User: The target is an HPt domain-containing protein from Tyzzerella sp. An114.

Target sequence: MPMILKELSEILNIDLATTVARFGNNEMLFVRFIKKFPNDKTYSALCEAVENKDYKAIETSAHTLKGIAANLGLSEIQSFSDNIVIAVRNEKYDDIGELFVTLKSVYQKAIDAISCLE

Starting nanobody, numbered sequentially along the chain: QVKLQESGGGLVQPGESLTLSCAVSVRVDEDQLVGWYRQAPGKQREMVASILEDGASDYLDSVKGRFTVSRDNTKNTVKLQMNSLKPEDTAIYYCNALVLVGLIIYNYWGQGTQVTVSS

Predicted structure:
Amino acid sequence: MPMILKELSEILNIDLATTVARFGNNEMLFVRFIKKFPNDKTYSALCEAVENKDYKAIETSAHTLKGIAANLGLSEIQSFSDNIVIAVRNEKYDDIGELFVTLKSVYQKAIDAISCLE
Amino acid sequence: QVKLQESGGGLVQPGESLTLSCAVSVRVDEDQLVGWYRQAPGKQREMVASILEDGASDYLDSVKGRFTVSRDNTKNTVKLQMNSLKPEDTAIYYCNALVLVGLIIYNYWGQGTQVTVSS
Repeated sequence: MPMILKELSEILNIDLATTVARFGNNEMLFVRFIKKFPNDKTYSALCEAVENKDYKAIETSAHTLKGIAANLGLSEIQSFSDNIVIAVRNEKYDDIGELFVTLKSVYQKAIDAISCLE
Repeated sequence: QVKLQESGGGLVQPGESLTLSCAVSVRVDEDQLVGWYRQAPGKQREMVASILEDGASDYLDSVKGRFTVSRDNTKNTVKLQMNSLKPEDTAIYYCNALVLVGLIIYNYWGQGTQVTVSS
């Protein structure tokens, strides 16, 4: 179902005023930017790193995803990516599996919503 | 690395015209928004005009019909044609580029060029 930017922001709890300000208050530029998110390979790199238990790669990918999410106003993805970074840095490796399940849920929600954006 | 080089400012009389130019060294395949901002003494910086890489543009209401932003992607140049200049247009004018590389935002500012409109 097609949707407009305001509807997307309500579904994903994006603070549009703060977020679009990073894009020169240009909504079209923001829409172009956020539509690239489903094609970005950072999440799949994180998935692979988690599967391989490559903790350095997990930290790198999660930290990158956190930054991307912050720029897009995707606060849930930002927060749960940060939790993974913190877990790696504190050597709490046994926590990562469960943290990743949570991130996967909010990531899929975002991808589904963005795919409907006009 | 993006570099912004502004030119074209100066002192003019009301009703005259100036063309500001901003050389923007960016790759052709990158999404970008180039904007002209101005700041008068004691006031906050405000967006005057902006242009996307495909030519879509936006303007401050008070300059619509008088100012035109344009870009030449072959020369990586963005120009602001300022017609019918008024004393209230007096300000330092800045070029700004927001360049999207993948999902990273790069924000660049020029040094500014003074535009003064006097009697």

Model: All structures and binding effects here come from computation rather than measurement.

User: The first trial makes two nanobody mutations, Leu52Ile in CDR2 and Leu100Asn in CDR3. Leu52 rests against target Met28 and Leu29, and Leu100 against target Phe23, Leu29 and Phe33. What happens?

Model: Predicted affinity decreases sharply, and no reliable binding pose emerges. Putting a polar amide among hydrophobic side chains is a likely cause, though Ile52 may contribute. The starting design remains the template, the best so far, on which each trial builds.

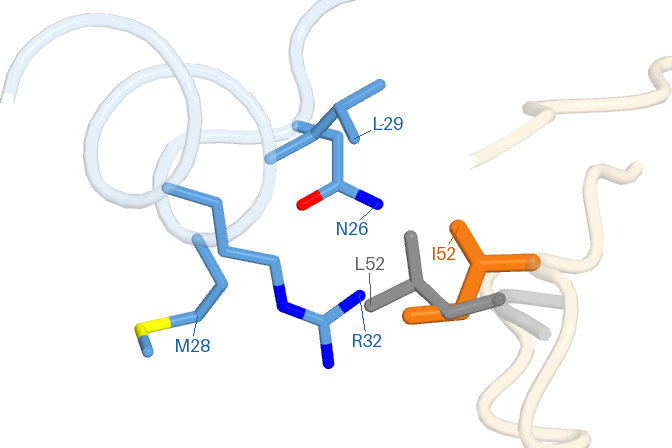
Leu52Ile near target Met28 and Leu29, with the old side chain gray, the new one orange and target residues blue. These views use one predicted model apiece and draw its polar contacts as dashes; the text goes by what most predictions agree on, which may be fewer bonds.

User: What about Leu52Val with Glu53Trp? Its CDR2 neighbor Glu53 forms a salt bridge with target Arg32.

Model: There is a large decrease in predicted affinity. Neither new residue keeps a stable hold on the target, so hydrophobic packing and a charge pair disappear together. Either loss could be responsible.

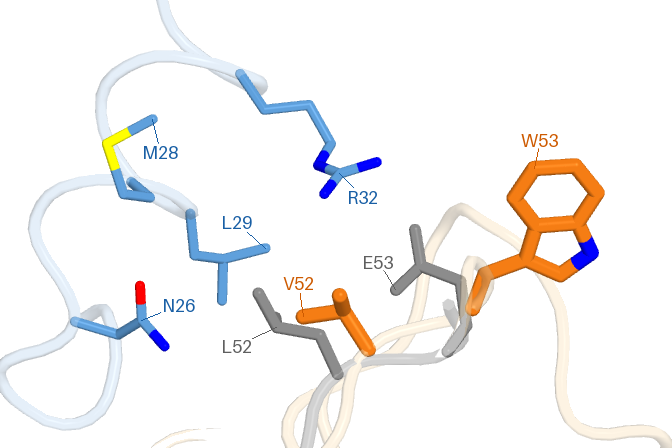
Leu52Val and Glu53Trp beside target Met28, Leu29 and Arg32.

User: Next come Asp54Trp, Leu98Trp, Gly102Val and Leu103Arg. Asp54 also pairs with target Arg32. In CDR3, Leu98 contacts target Phe23 and Leu29, Gly102 grazes Phe33 and Lys36, and Leu103 nestles among Phe33, Lys36, Phe37, Asp40 and Ile68.

Model: Predicted affinity decreases steeply, leaving no trustworthy pose. Arginine would bring charge into a largely hydrophobic pocket, and the tryptophans may crowd their surroundings, but these effects cannot be separated.

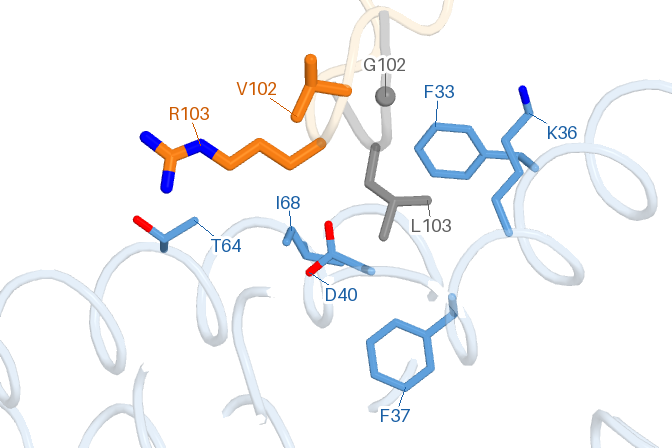
Leu103Arg and Gly102Val, overlaid on the earlier design's pose, near target Phe33, Lys36, Phe37 and Ile68.

User: And Leu33Val with Ser50Asn? Leu33, in CDR1, lies against target Asn26 and Leu29, while Ser50 only brushes Asn26.

Model: This pair decreases predicted affinity greatly, and the nanobody cannot be placed with confidence. Valine may be too short to replace leucine, or the larger asparagine may fit poorly.

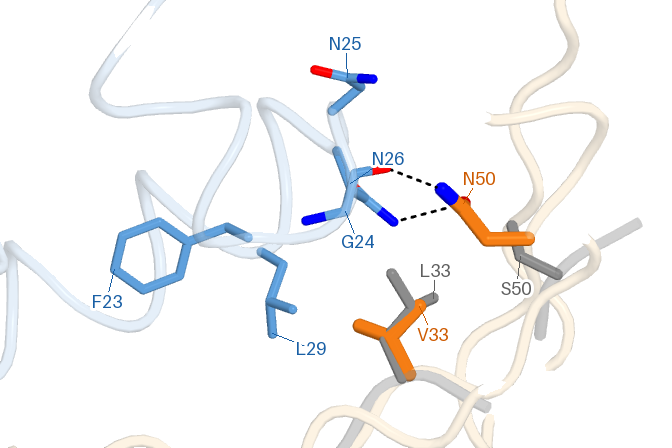
Leu33Val and Ser50Asn near target Gly24, Asn26 and Leu29.

User: How do Leu98Val and Gly102Leu fare? The leucine sits on target Phe23 and Leu29, and the glycine skims Phe33 and Lys36.

Model: Predicted affinity decreases. Val98 keeps both partners, but Leu102 finds no lasting contact. Nanobody Leu103 loses target Lys36 and Phe37, while nanobody Ile105 trades target Phe33 for Arg22. That suggests a shifted CDR3, perhaps because the loop needs glycine's flexibility.

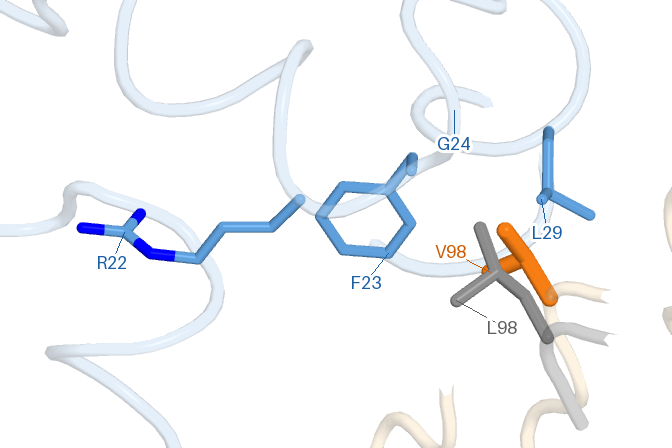
Leu98Val beside target Phe23 and Leu29.

User: Suppose that same leucine changes by Leu98Ile, along with Ile104Ser. Ile104 has only a glancing contact with target Phe33.

Model: Predicted affinity increases, and this becomes the template. Ile98 still meets target Phe23 and Leu29, and Ser104 remains marginal, so the contacts do not explain the gain. Isoleucine's branching might steady the loop, or serine might suit a peripheral position better.

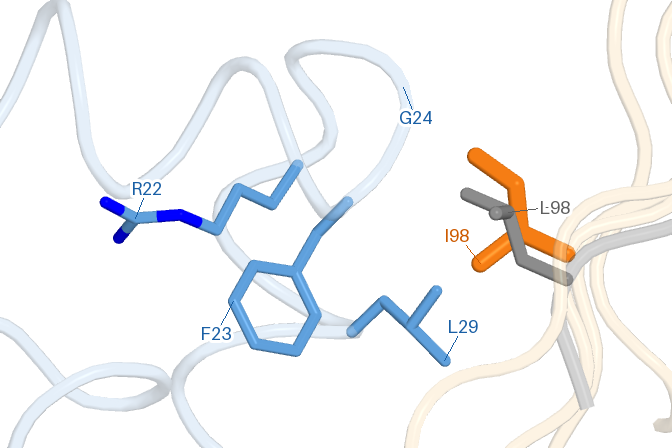
Leu98Ile next to target Phe23 and Leu29.

User: Now take Asp31Asn, Leu33Ile, Leu103Ile and Ser104Tyr. Asp31, in CDR1, makes a salt bridge with target Lys36, and Leu33 now touches target Gly24 and Asn26. Leu103 fills the pocket by target Phe37, and Ser104 grazes Phe33.

Model: The result is a large decrease in predicted affinity, with no dependable pose. Asparagine removes the charge facing the lysine, and isoleucine branches closer to the backbone than leucine does. Either could matter, as could tyrosine's bulk.

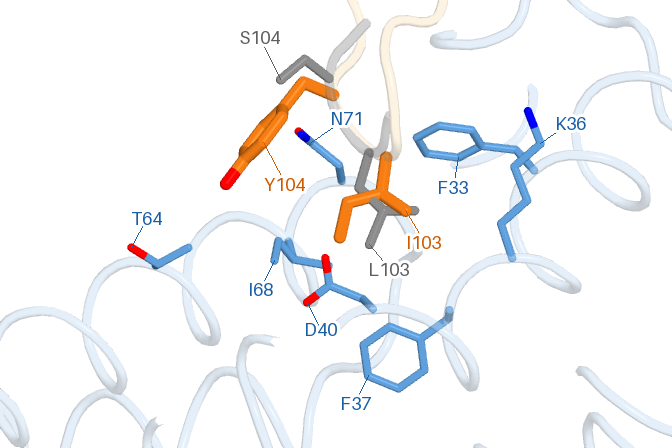
Leu103Ile and Ser104Tyr near target Phe33, Lys36, Phe37 and Ile68.

User: What of Glu30Pro, Val34Ile, Glu53Phe and Leu103Met? Glu30 and Val34, in CDR1, have no stable target contacts. Glu53 pairs with target Arg32, and Leu103 occupies its pocket.

Model: Predicted affinity is essentially unchanged, so the template stays. Met103 keeps the pocket contacts and adds a backbone hydrogen bond to target Asn71. Pro30 just reaches target Arg32, while Ile34 and Phe53 make no lasting contact. The salt bridge from position 53 seems dispensable, unless gains elsewhere mask its loss.

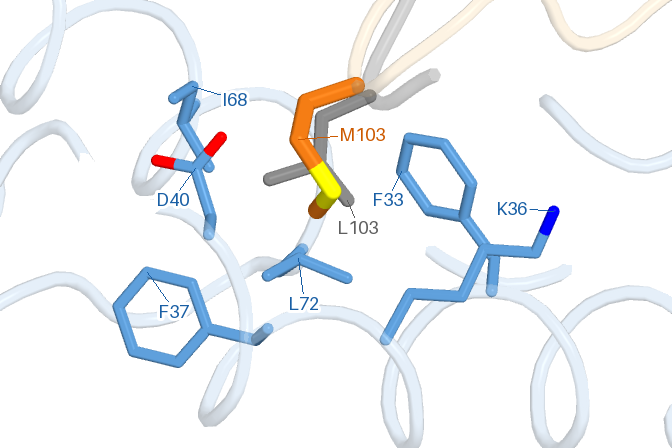
Leu103Met among target Phe33, Lys36, Phe37, Asp40 and Ile68.

User: And if Leu103Met, in that same pocket, comes with Asp29Ser? Asp29 is a CDR1 residue with no consistent target partner.

Model: This combination increases predicted affinity, and both mutations enter the template. Met103 touches the same residues as leucine, and Ser29 stays uninvolved. Flexible methionine may fit the pocket more closely, though removing the aspartate could help indirectly.

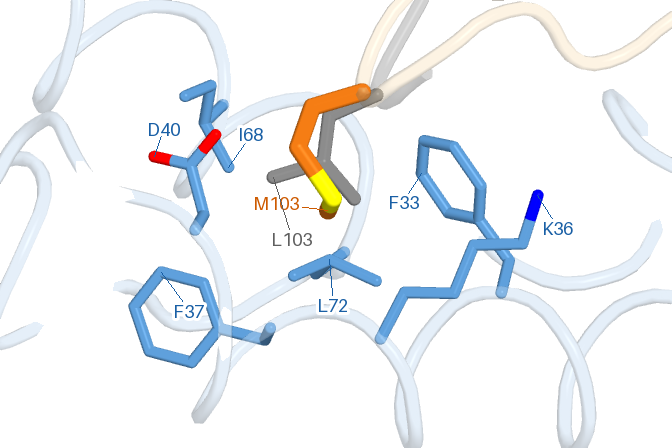
Leu103Met in the pocket lined by target Phe33, Phe37 and Ile68.

User: The next trial has Asp31Thr, Glu53Phe, Gly102Thr and Ile105Val. Asp31 and Glu53 pair with target Lys36 and Arg32, respectively. Gly102 skims target Phe33 and Lys36, and Ile105, in CDR3, contacts target Phe23, Phe33 and Asn71.

Model: Predicted affinity decreases substantially. Both salt bridges vanish, Val105 no longer reaches target Phe33, and Thr102 only brushes it. Nanobody Gln32 gains target Leu29, but nanobody Leu52 loses target Met28. Since Phe53 was tolerated earlier, the other mutations are likelier causes.

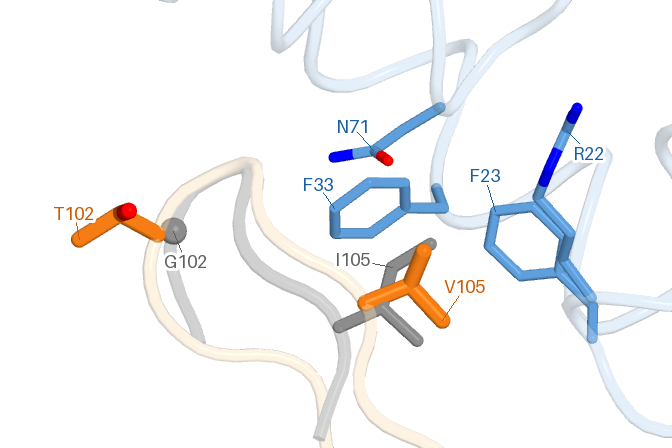
Ile105Val and Gly102Thr near target Phe23, Phe33 and Asn71.

User: What about Leu52Val with Ser104Asp? Leu52 covers target Met28 and Leu29, and Ser104 sits at the edge of Phe33.

Model: They decrease predicted affinity. Val52 retains only target Met28, nanobody Ile98 also loses target Leu29, and Asp104 stays peripheral. Both trials with Val52 suggest that leucine's reach matters, although neither tests it alone.

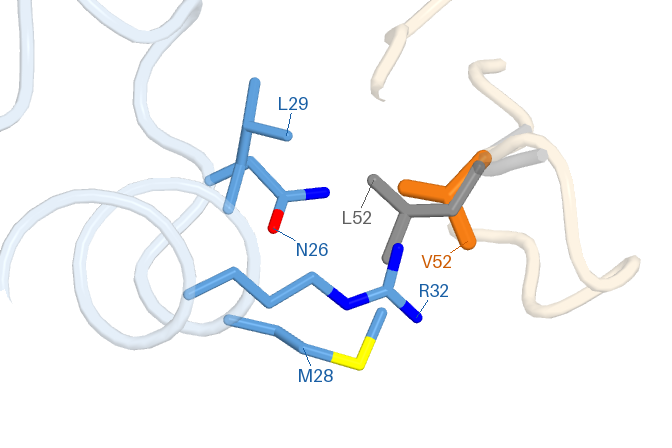
Leu52Val beside target Met28 and Leu29.

User: Consider Leu100Met and Ile105Glu. Both original residues contact target Phe23 and Phe33, with Leu100 also touching Leu29 and Ile105 touching Asn71.

Model: A large decrease in predicted affinity follows. Met100 keeps all its partners. Glu105 forms a salt bridge with target Arg22 and a hydrogen bond to Asn71, and packs against Arg22 and Phe23, but loses Phe33. Those polar bonds may not repay the cost of stripping water from a carboxylate beside aromatic rings.

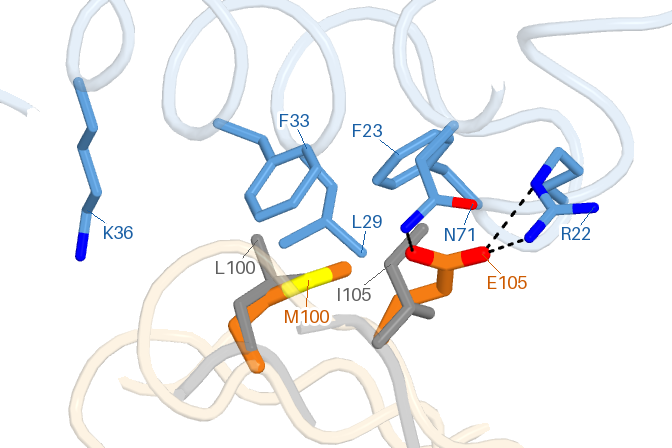
Ile105Glu and Leu100Met near target Arg22, Phe23, Phe33 and Asn71.

User: How about Asp31Glu, Glu53Asp, Ile98Trp and Ile105Val? The acids pair with target Lys36 and Arg32. Ile98 lies on target Phe23 and Leu29, and Ile105 on Phe23, Phe33 and Asn71.

Model: Predicted affinity decreases sharply. Both salt bridges survive, and Trp98 adds target Arg22 and Gly24, but Val105 holds only Phe23. Tryptophan may be too bulky or valine too small; touching more residues need not mean fitting better.

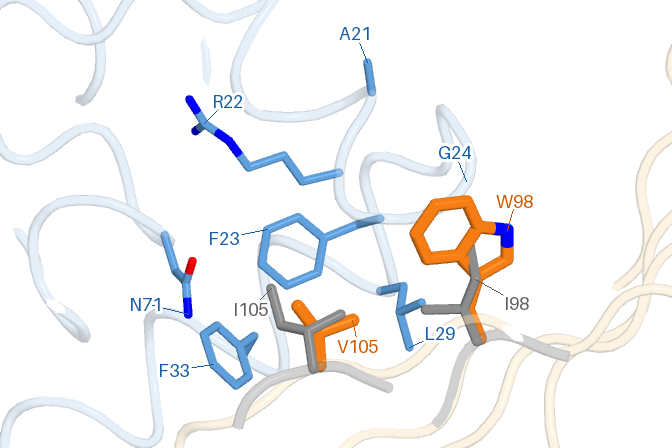
Ile98Trp and Ile105Val near target Arg22, Phe23, Gly24 and Leu29.

User: And Gly102Leu with Ser104Val? Both original residues lightly touch target Phe33, and Gly102 also grazes Lys36.

Model: Here predicted affinity decreases. Leu102 has no stable partner and Val104 hardly meets target Phe33. The contacts explain little, but the added hydrophobic bulk goes unused and may disturb the loop around nanobody Met103.

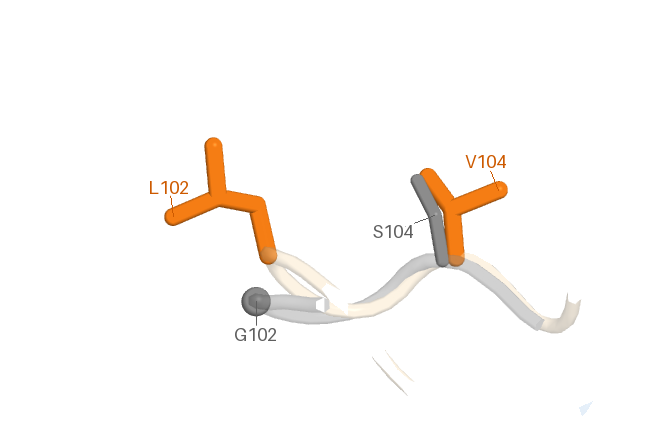
Ser104Val and Gly102Leu, with no target residue near enough to draw.

User: Now try Glu30Pro, Val34Ile, Glu53Trp and Ile105Tyr. Glu30 and Val34 lack steady partners, Glu53 pairs with target Arg32, and Ile105 contacts target Phe23, Phe33 and Asn71.

Model: Predicted affinity increases, and all four join the template. Tyr105 keeps isoleucine's partners and adds target Arg22. Pro30 packs against target Arg32 with a backbone hydrogen bond, and nanobody Met103 reaches target Leu72. Ile34 and Trp53 make no lasting contact, nanobody Asp54 loses its salt bridge too, and nanobody Leu52 loses target Leu29.

An earlier neutral trial included Pro30, Ile34 and an aromatic at 53, so tyrosine is a plausible contributor, its ring suiting the two phenylalanines. It is not tested alone, however.

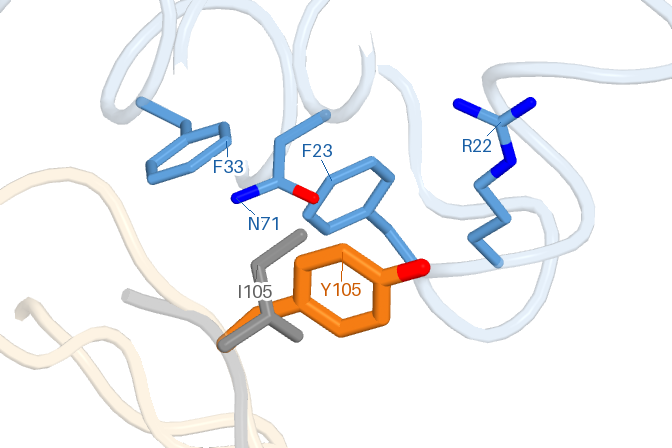
Ile105Tyr among target Arg22, Phe23, Phe33 and Asn71.

User: What do Leu52Ile, Ile98Thr, Leu100Asn and Gly102Ala do? Leu52 now contacts target Asn26 and Met28. Ile98 and Leu100 share target Phe23 and Leu29, Leu100 also meets Phe33, and Gly102 skims Phe33 and Lys36.

Model: They greatly decrease predicted affinity, and no convincing pose remains. The first trial's pair recurs here with another polar substitution, supporting the idea that the patch around target Phe23 needs hydrophobic partners.

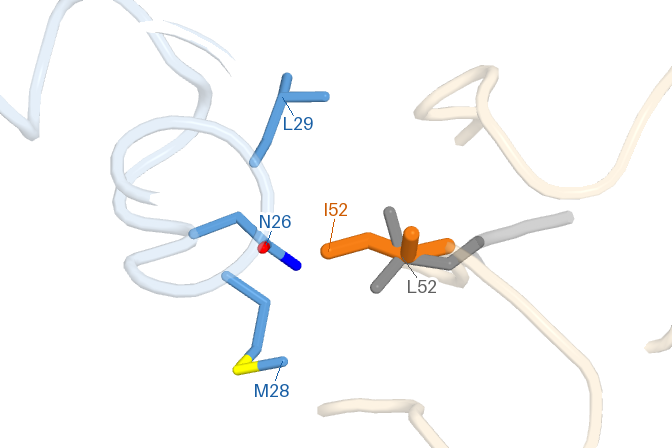
Leu52Ile, overlaid on the earlier design's pose, near target Asn26, Met28 and Leu29.

User: And Gln32Phe with Met103Leu? Gln32, in CDR1, brushes target Leu29. Met103 fills its pocket, including target Leu72, and has a backbone hydrogen bond to Asn71.

Model: Predicted affinity decreases by a wide margin. Leu103 keeps the hydrogen bond and the pocket contacts except target Leu72, while Phe32 remains marginal. Nanobody Pro30 stops packing against target Arg32, Asp31 takes its place, and Trp53 now meets target Leu29 and Arg32. Methionine's reach may matter, but phenylalanine could also be rearranging CDR1.

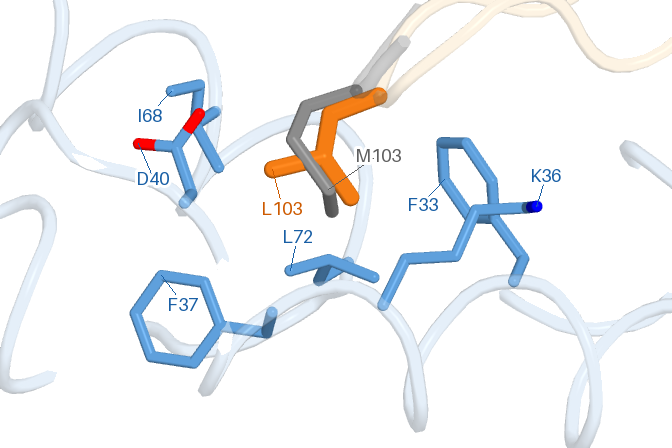
Met103Leu near target Phe33, Phe37, Ile68 and Leu72.

User: Which design is best overall, and what does this target want?

Model: The best carries Asp29Ser, Glu30Pro, Val34Ile, Glu53Trp, Leu98Ile, Leu103Met, Ile104Ser and Ile105Tyr. Its predicted affinity is far above the start's, and its interface is confidently modelled.

Final sequence: QVKLQESGGGLVQPGESLTLSCAVSVRVSPDQLIGWYRQAPGKQREMVASILWDGASDYLDSVKGRFTVSRDNTKNTVKLQMNSLKPEDTAIYYCNAIVLVGMSYYNYWGQGTQVTVSS

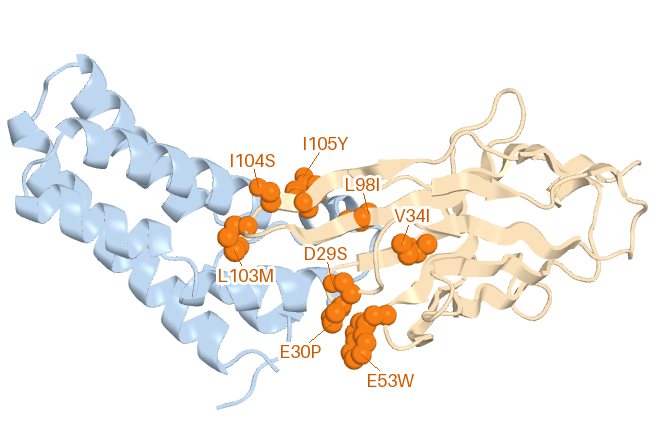
The final complex, with the target pale blue, the nanobody pale orange and side chains that differ from the start as orange spheres.

The predictions favor a hydrophobic CDR3 carrying the interface. Nanobody Ile98 and Leu100 cover target Phe23 and Leu29, Met103 fills the pocket between target Phe33, Phe37, Ile68 and Leu72, and Tyr105 spans target Arg22, Phe23, Phe33 and Asn71. Between them, glycine at 102 and a small, neutral serine at 104 appear preferable.

Around that core, they favor nanobody leucines at 33 and 52 near target Asn26, Pro30 against target Arg32, and an acidic Asp31, which ends up pairing with both target Arg32 and Lys36. The CDR2 salt bridges appear expendable.

Designs fare worse with polar or charged replacements at nanobody positions 98, 100, 103 or 105, tryptophan at 98, valine at 33, 52 or 105, or any tested substitute for Gly102. Because every trial combines mutations, each of these preferences is an inference.